# A nanobody against a PucR helix-turn-helix domain

A glycine, the residue with no side chain, lies exposed on a helix of this target, with a proline next to it and acidic residues nearby. The target is the PucR C-terminal helix-turn-helix domain-containing protein of Selenomonas ruminantium, possibly just one domain of it, and the binder is a nanobody. The structures here are computed, and so are the binding verdicts drawn from them; nothing is measured.

Target: MSLGRFHHPENGITCYEDLGVLKLLSHIRIEELDDFVQETLGPLVAYDDANKTDYLRTLEIYFQENESLPKAAERMFIHANTLRNRLKKIQDVLGVDLNRADRRVRFYVACQALRIIQHP

Starting nanobody: QVQLVESGGGLVQAGGTLKLSCAASGSISRFKLLAWYRQAPGKQRELVASILSDGVTVYADSVKGRFTISKDNAENTLYLRMNSLKPEDTAVYYCKAEESILRPGDDYWGQGTQVTVSS

Predicted complex (target, then binder):
């Protein structure tokens, strides 16, 4: 495995890019990650608990599929219109416009931090 | 070490209003989430409303627009104002305080207060 390259997805460098955000976050105190995730995703976690929905997972899959509605809907085995409605509800719950890039980045990073908190 | 005591329950006619209170024996400002749950006979306990430390509120869809959660950090009290009550709102209502919403086991519960809504 080729290590240490800055970015080149084709061969042995993909491993470091996959680790990048998670590796940086792993050096942060768990309490501070917890605070960040709760401030950012807390409303959605509470909503899913209150309504027995899986919208947090929906948001995670959406980011994993590079924000592609068709690909995320396919992976979730739902119609694209259903996913679109879920994402609108997620935005309402979080009080955010995910069409803004700075907001998408914040929520993407929060999803990665959540994985660290849940899978230490 | 925090004790939570609910009050304000009772019998009310459908369409009526109640205000529940949950008095804490210590500071509530340190909790990341304060919440009201309810449990109807034969059903599982379910979340009704939450208020996060930054003041954001979340409601079960079945009560949104009818119920309002609020807190008073100075009085260490959590509230639930319930309007337009329906018979299906009949349940024991519990307050809950969580130090973290992501980790189980950091929770404090009250003993519950009965709300009965007659038709």
């Amino acid at each position: 495995m080729s290590l240490g390259r800055f970015h080149h997805p084709e061969n042995g460098i993909t491993c470091y890019e996959d680790l990048g955000v998670l590796k940086l976050l792993s050096h942060i105190r768990i309490e501070e990650l917890d605070d960040f995730v709760q401030e950012t995703l807390g409303p959605l976690v509470a909503y899913d608990d209150a309504n027995k929905t899986d919208y947090l997972r929906t948001l995670e899959i959406y980011f994993q599929e590079n924000e592609s509605l068709p690909k995320a809907a396919e992976r979730m085995f739902i119609h694209a219109n259903t996913l679109r409605n879920r994402l609108k509800k997620i935005q309402d719950v979080l009080g955010v416009d995910l069409n803004r890039a700075d907001r998408r980045v914040r929520f993407y990073v929060a999803c990665q931090a959540l994985r660290i908190i849940q899978h230490p | 070490q925090v004790q939570l005591v609910e009050s304000g329950g009772g019998l009310v006619q459908a369409g009526g209003t109640l205000k529940l209170s949950c008095a804490a024996s210590g500071s509530i400002s340190r909790f990341k989430l304060l919440a009201w749950y309810r449990q109807a006979p034969g059903k599982q306990r379910e979340l009704v409303a939450s208020i996060l430390s930054d003041g954001v509120t979340v409601y079960a869809d079945s009560v949104k627009g009818r119920f309002t959660i609020s807190k008073d950090n100075a009085e260490n009290t959590l509230y639930l104002r319930m309007n337009s009550l329906k018979p299906e709102d009949t349940a024991v209502y519990y307050c809950k305080a969580e130090e973290s919403i992501l980790r189980p086991g950091d929770d404090y519960w009250g003993q519950g207060t009965q709300v009965t809504v007659s038709s």

Numbering runs sequentially along each chain, without an antibody scheme. At the start, the nanobody's CDR2 loop covers the target's Gly42, Pro43, Ala46 and Tyr47, while CDR3 lies along Asp34, Val37 and Gln38. Every swap is in the nanobody, and each variant is made from the running best and compared with it.

## Around the target's Gly42

Does the L52F, I101Q variant weaken or strengthen the modelled association with the target?

Prediction: It strengthens it, and becomes the running best. In CDR2, Phe52 covers the target's Gly42 and Pro43 as leucine did, and also reaches Ala46. In CDR3, Gln101 keeps isoleucine's contacts with Gln38 and Gly42, adds Val45, and gains hydrogen bonds to Gln38 and the Gly42 backbone. Glycine leaves the helix backbone accessible, which plausibly suits both a flat ring and an amide.

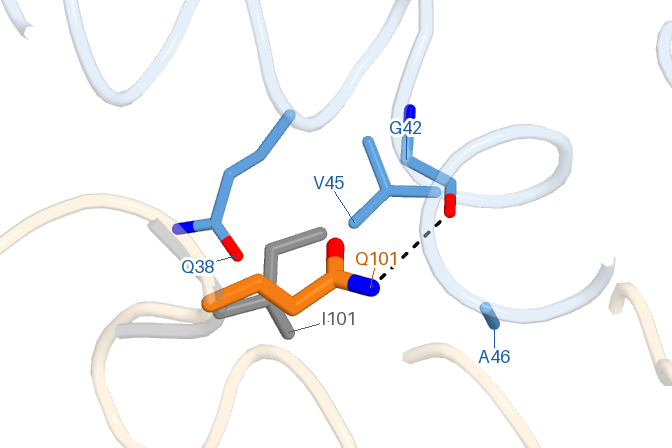
I101Q beside the target's Gln38, Gly42, Val45 and Ala46, with the old side chain gray, the new one orange and target residues blue. Each close-up shows one of several predicted models, with close polar atoms joined by dashes; only those that persist from model to model count as bonds in the text.

Where does F52M, V58M belong: stronger predicted binder, weaker, or no change?

Prediction: Much weaker, with no reliable placement on the target. In the running best, CDR2's Val58 rests against the target's Pro43, Ala46 and Tyr47, next to the patch under Phe52. Two flexible methionines may fit this surface less well than a ring and a compact branch.

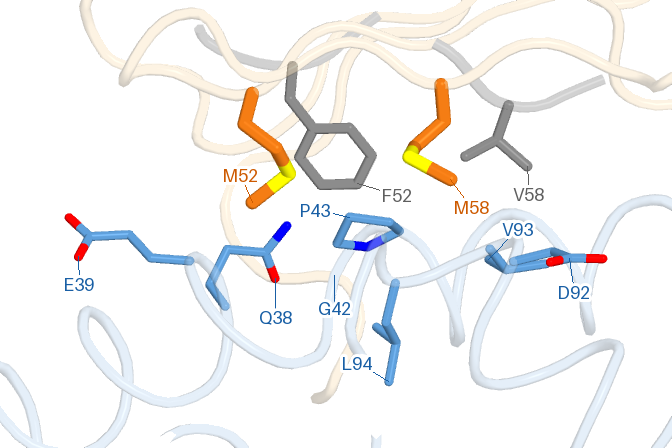
F52M and V58M near the target's Gln38, Gly42, Pro43 and Val93.

How is predicted binding affected by V58N, Q101T?

Prediction: Very negatively, and the model cannot settle on a pose. Asn58 would bring a polar group to valine's largely nonpolar patch, and threonine is probably too short to reproduce Gln101's hydrogen bonding.

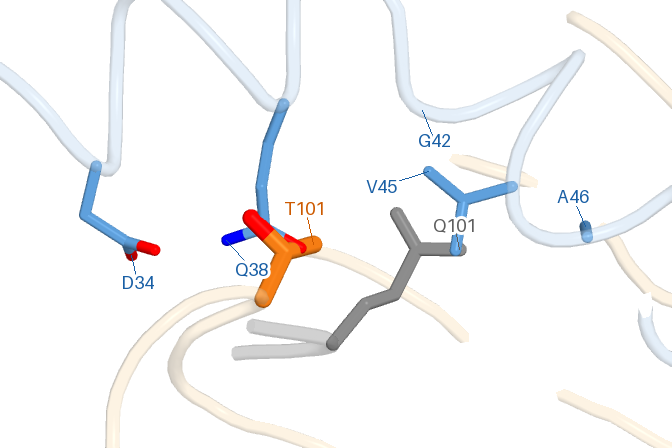
Q101T, laid onto the earlier design's pose, near the target's Gln38, Gly42 and Val45.

Is the K32L, S100R, Q101N, R103I variant expected to retain less affinity than the running best?

Prediction: Yes, far less, and its docking is uncertain. The swaps remove salt bridges from CDR1's Lys32 to the target's Asp35 and from CDR3's Arg103 to Asp34. They also replace Ser100, which hydrogen-bonds to Asp34, and shorten the amide at 101. Any of these could contribute.

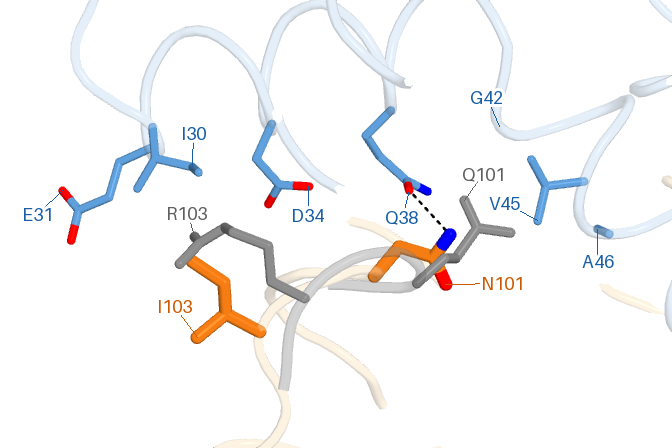
Q101N and R103I near the target's Ile30, Asp34, Gln38 and Gly42.

Does F52L, E99V weaken or strengthen the computed association?

Prediction: It does neither, so the running best stands. Leu52 gives up the target's Ala46, and CDR3's Val99 makes no lasting contact where glutamate only grazed Gln38. This hints that Gln101 supplied the earlier gain, although Val99 could be masking a loss.

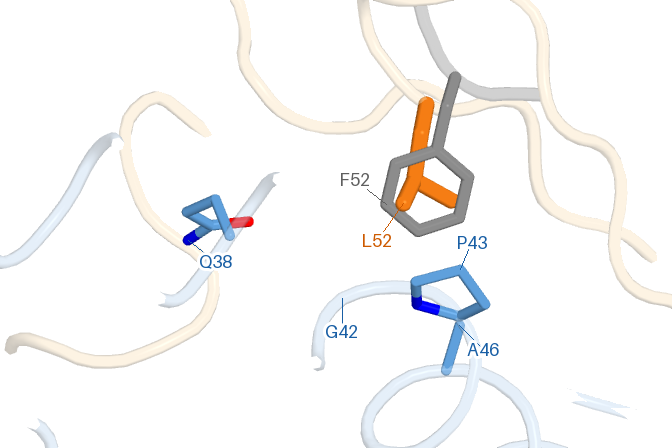
F52L over the target's Gly42, Pro43 and Ala46.

Sort E99L, Q101I by predicted binding: stronger, weaker, or no change?

Prediction: Much weaker, with no dependable pose. Isoleucine lacks the amide that Gln101 offers the target's helix, while position 99 has little contact to lose. The starting design docks with Ile101, however, so the contacts do not explain the size of the drop.

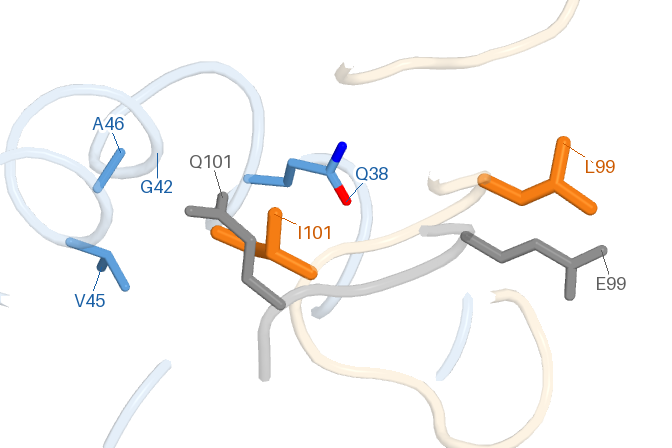
Q101I and E99L near the target's Gln38, Gly42, Val45 and Ala46.

What does F52Y, V58L, Y59F, E99R do to modelled binding?

Prediction: It harms it badly, leaving the placement unresolved. Position 52 gains a hydroxyl, CDR2's Tyr59 loses one near the target's Asn51, and position 99 reverses its charge. Leu58 may also crowd the patch that valine fits, but the effects cannot be separated.

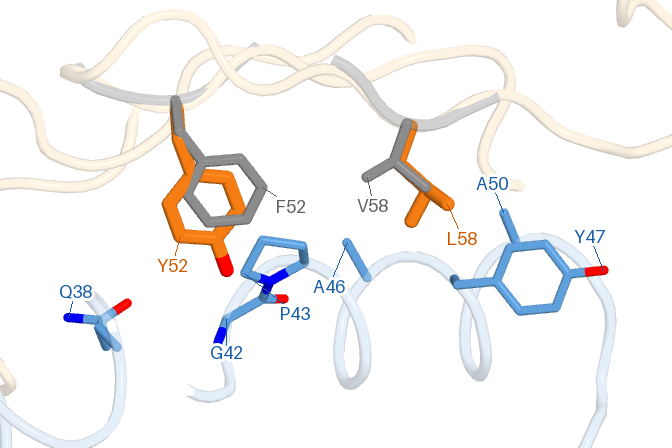
F52Y and V58L, laid onto the earlier design's pose, near the target's Gly42, Pro43, Ala46 and Tyr47.

## CDR3 and the acidic stretch of helix

Does the E98A, D106L variant retain less predicted affinity than the running best?

Prediction: No, it holds far more, and both swaps are carried forward. Neither CDR3 position keeps a steady hold on the target before or after, and Gln101 even loses its packing against Gly42, so contacts do not explain the gain. Removing two negative charges may ease the approach to the target's Asp34, Asp35 and Glu39, or may alter the loop's shape.

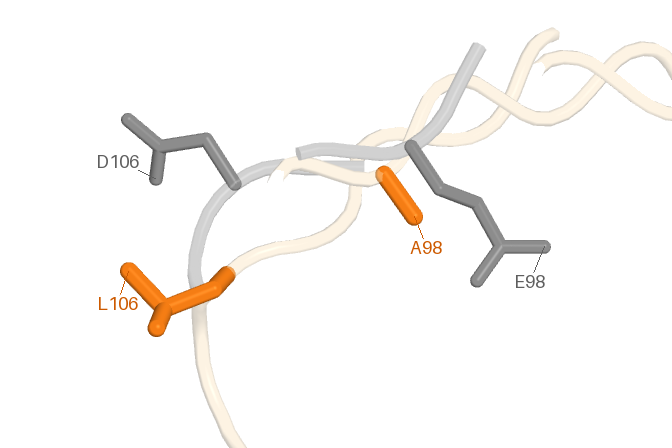
E98A and D106L, with no target residue close enough to be drawn.

Is S50T, Q101R expected to weaken or strengthen the association?

Prediction: It weakens it greatly. CDR2's position 50 only brushes the target's Ala46 either way. Arg101 still touches Val45 and forms a salt bridge with Asp49, but the backbone hydrogen bonds from binder positions 99 and 101 to Gln38 disappear. The new ion pair may come at the cost of the loop's seating.

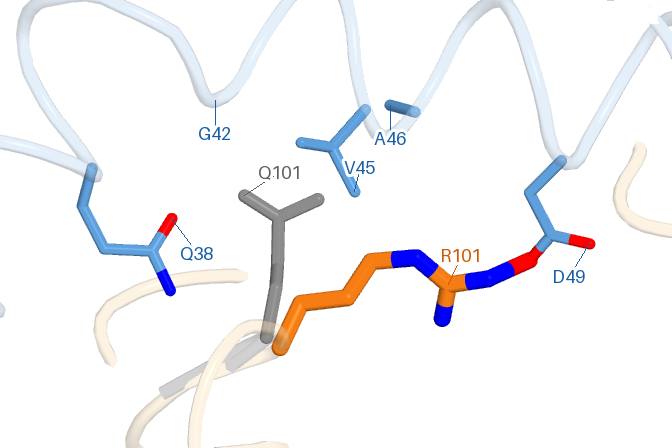
Q101R near the target's Gln38, Val45 and Asp49.

Which bin takes L33Q, V56I, E99L, R103L: stronger modelled binder, weaker, or no change?

Prediction: Stronger, and it is the new running best. In CDR2, Ile56 settles against the target's Pro43, which valine only skimmed, and CDR1's Gln33 comes just within reach of Ala46. Leu99 gives up a backbone hydrogen bond to Gln38. Leu103 stays against Ile30 and Asp34 without arginine's salt bridge or its contact with Ile117.

Elsewhere, the binder's Lys32 pairs with Glu39 and Gln101 gains a hydrogen bond to Gln38, while Leu102 loses some packing. Better nonpolar fit and another acid removed may both help, but no swap can be credited alone.

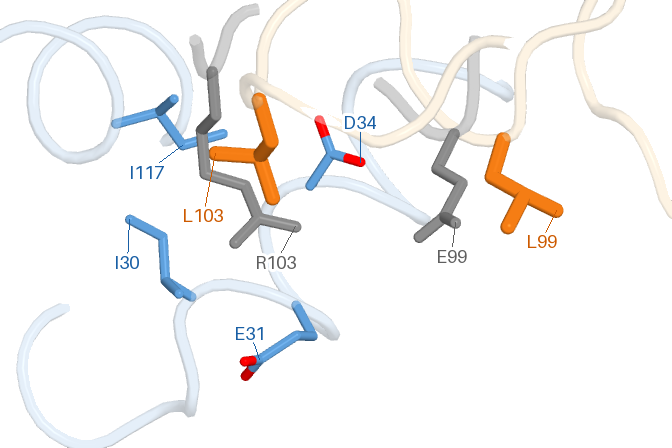
R103L and E99L near the target's Ile30, Glu31, Asp34 and Ile117.

## Along the helix from Asp34 to Asn51

How does predicted binding respond to F52L, Q101I?

Prediction: Negatively. Restoring these starting residues takes position 52 off the target's Ala46. Ile101 lies against Gln38, Gly42, Val45 and Ala46 and keeps its backbone hydrogen bond, but cannot make glutamine's side-chain bonds. The binder's Lys32 also loses Glu39. Nonpolar contact seems an incomplete substitute for the amide.

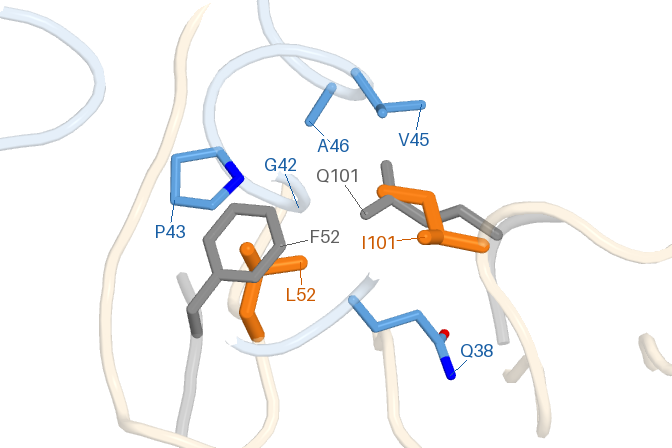
Q101I and F52L near the target's Gln38, Gly42, Pro43, Val45 and Ala46.

Would F52V, I56W, Y59N, S100R retain less computed affinity than the running best?

Prediction: Yes, much less. Trp56 extends to the target's Leu94 and Gly95, and Arg100 forms salt bridges with Asp34 and Asp35. However, Val52 misses Ala46, Asn59 loses the backbone hydrogen bond to Asn51, and Gln101 loses its bonds to Gln38. The bulky additions may be displacing the central contacts.

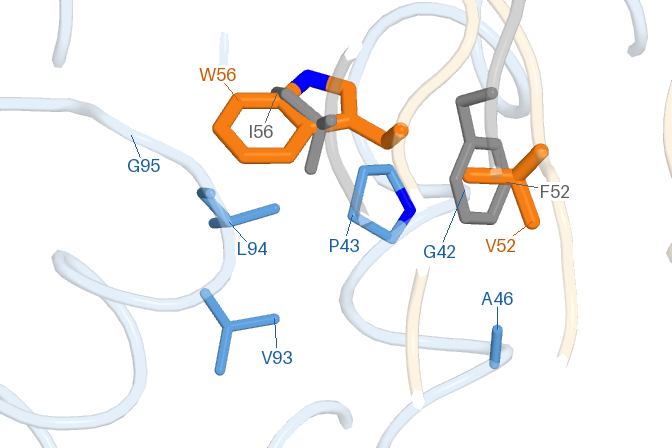
F52V and I56W near the target's Gly42, Pro43, Leu94 and Gly95.

Does K32Q, S50P, S100G, L103I weaken or strengthen the predicted association?

Prediction: It weakens it sharply, and no trustworthy pose emerges. Gln32 cannot form lysine's salt bridge with the target's Glu39, and Gly100 has no hydroxyl for Asp34. Pro50 could distort the base of CDR2, and Ile103 changes the shape facing Ile30.

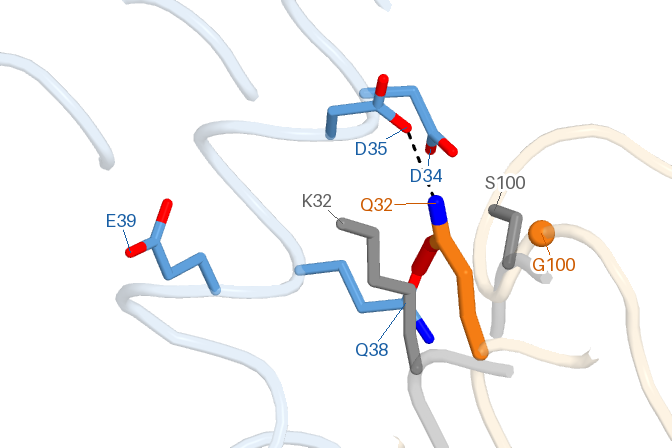
K32Q and S100G near the target's Asp34, Asp35, Gln38 and Glu39.

Is V58L, L99F predicted to be a stronger binder, a weaker one, or unchanged?

Prediction: Much weaker. Leu58 meets the same target residues as valine, and Phe99, like leucine, only grazes Asp34 and Gln38. The binder's Tyr59 loses its backbone hydrogen bond to Asn51, perhaps because its larger neighbor lifts the strand. The contacts otherwise say little about so large a fall.

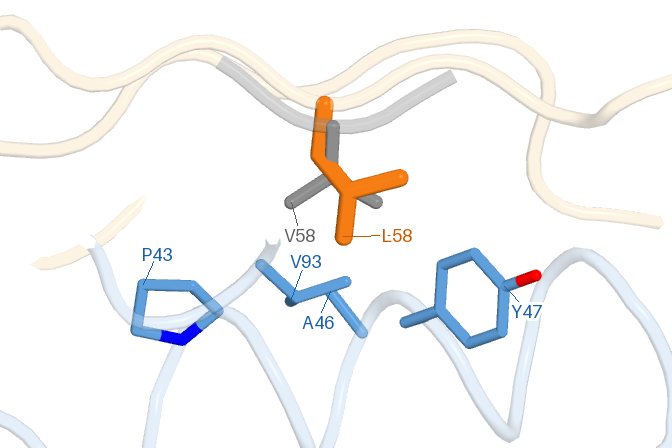
V58L against the target's Pro43, Ala46 and Tyr47.

How is modelled binding affected by F52I, I56R, Y59R, L99M?

Prediction: Negatively. Arg56 hydrogen-bonds to the target's backbone at Glu39 and Leu94, and Met99 makes a backbone bond to Gln38. Against that, Ile52 misses Ala46, Arg59 drops the bond to Asn51, and the binder's Gln101 loses part of its hold on Gln38. The new bonds apparently do not make up for these losses.

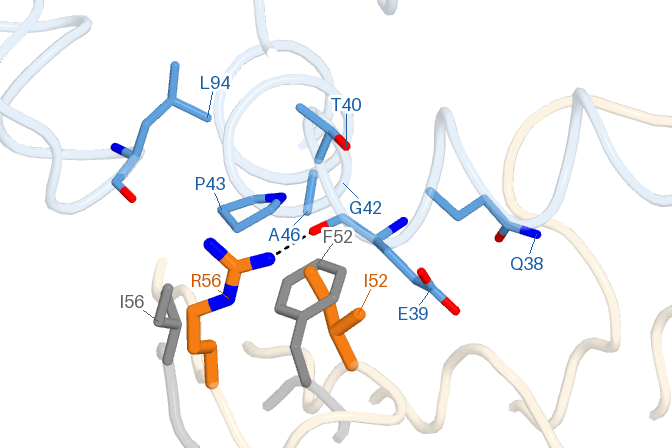
I56R and F52I near the target's Glu39, Gly42, Pro43 and Leu94.

Does Y59V, Q101K, L102S, L103P leave less expected affinity than the running best has?

Prediction: Yes, far less. CDR3 largely lets go: Lys101 and Ser102 make no persistent contact, Pro103 only brushes the target's Glu31, and Ser100 loses Asp34. Val59 also loses the bond to Asn51. Leu102 had rested against the target's Val37 and Leu114, a nonpolar spot that serine is probably too small and polar to fill.

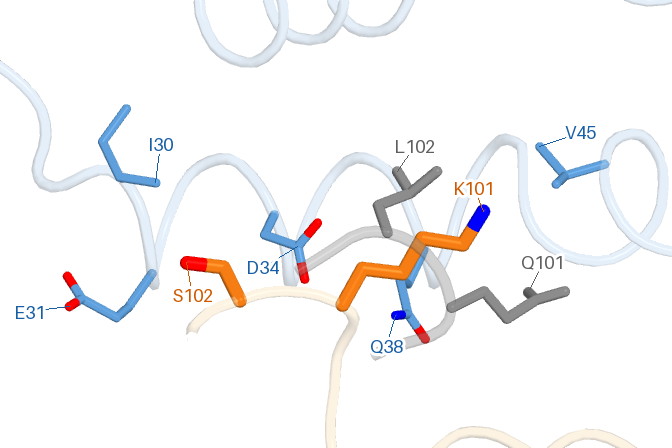
Q101K and L102S, with the old binder laid onto the new pose, near the target's Ile30, Asp34, Gln38 and Val45.

Does Q101L, L103R weaken or strengthen the association in the model?

Prediction: It weakens it. Arg103 recovers the salt bridge with the target's Asp34 and the contact with Ile117. Leu101 touches Gly42 and Val45 but keeps only its backbone hydrogen bond to Gln38, and the binder's Lys32 loses Glu39. The missing amide is a plausible cause, though it is not isolated.

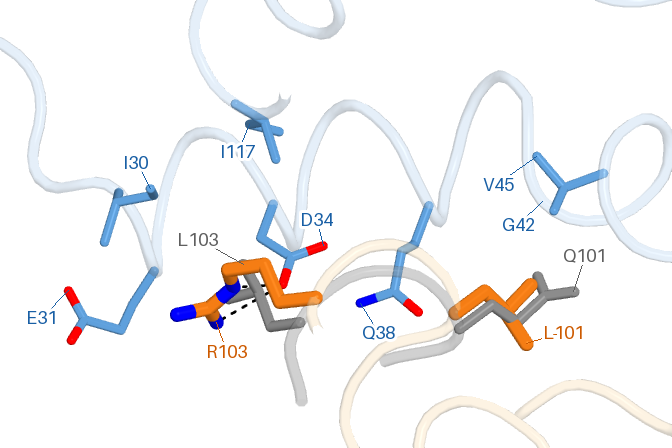
Q101L and L103R near the target's Ile30, Asp34, Gln38, Gly42 and Ile117.

Sort F52Y, Y59F, L99F, L103D: stronger predicted binder, weaker, or no change?

Prediction: Much weaker, with no credible docking. Asp103 would put a negative charge beside the target's Asp34, where leucine sat. Tyr52 adds a hydroxyl over the Gly42 patch, and the phenylalanines alter lightly engaged side chains. Repulsion is a reasonable guess, but each of the other swaps has also appeared in a poorly rated variant.

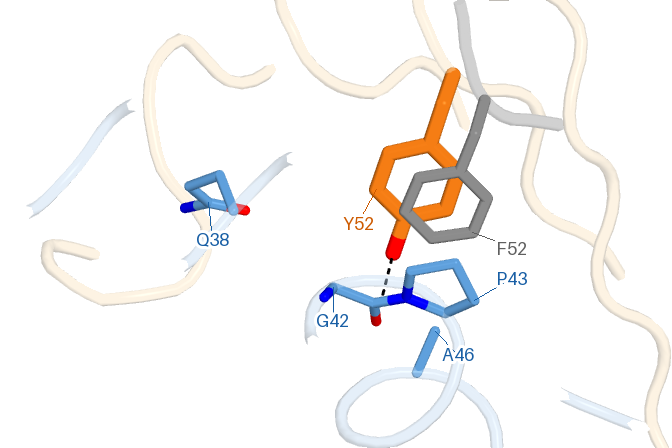
F52Y over the target's Gln38, Gly42, Pro43 and Ala46.

## The whole interface

The best design overall carries L52F and I101Q, then E98A and D106L, then L33Q, V56I, E99L and R103L. It is predicted to bind far better than the start, with a confidently modelled interface.

Final nanobody: QVQLVESGGGLVQAGGTLKLSCAASGSISRFKQLAWYRQAPGKQRELVASIFSDGITVYADSVKGRFTISKDNAENTLYLRMNSLKPEDTAVYYCKAALSQLLPGLDYWGQGTQVTVSS

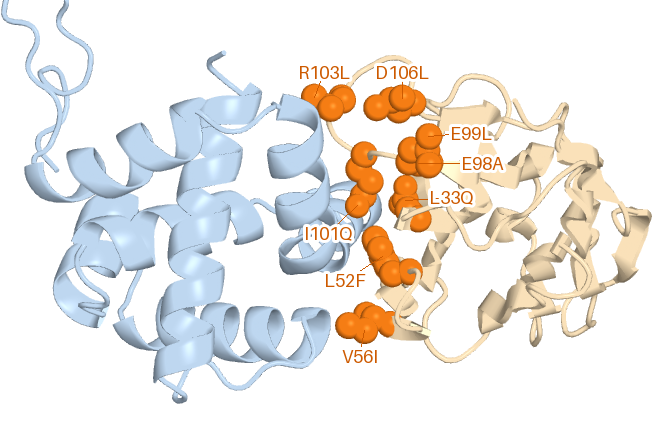
The final complex, with the target pale blue, the binder pale orange and side chains that differ from the start as orange spheres.

The predictions favor glutamine at binder position 101, hydrogen-bonding to the target's Gln38 and helix backbone. Beside it, they favor nonpolar cover for Gly42, Pro43, Ala46 and Tyr47: phenylalanine at 52, where leucine can be tolerated, isoleucine at 56 and compact valine at 58. Leucines at 102 and 103 serve the target's Val37, Leu114 and Ile30.

Around that core, the favored design keeps Lys32 and Ser100 facing the target's acids. Its Tyr59 and framework Asp61 make backbone hydrogen bonds to Asn51, and framework Tyr37 and Leu47 meet Asp49.

Because the swaps come in groups, the cautions are inferences. The predictions lean against acidic residues in CDR3, enlarging Val58, replacing Gln101, and adding bulk or salt bridges at the expense of the hydrogen bonds along the helix.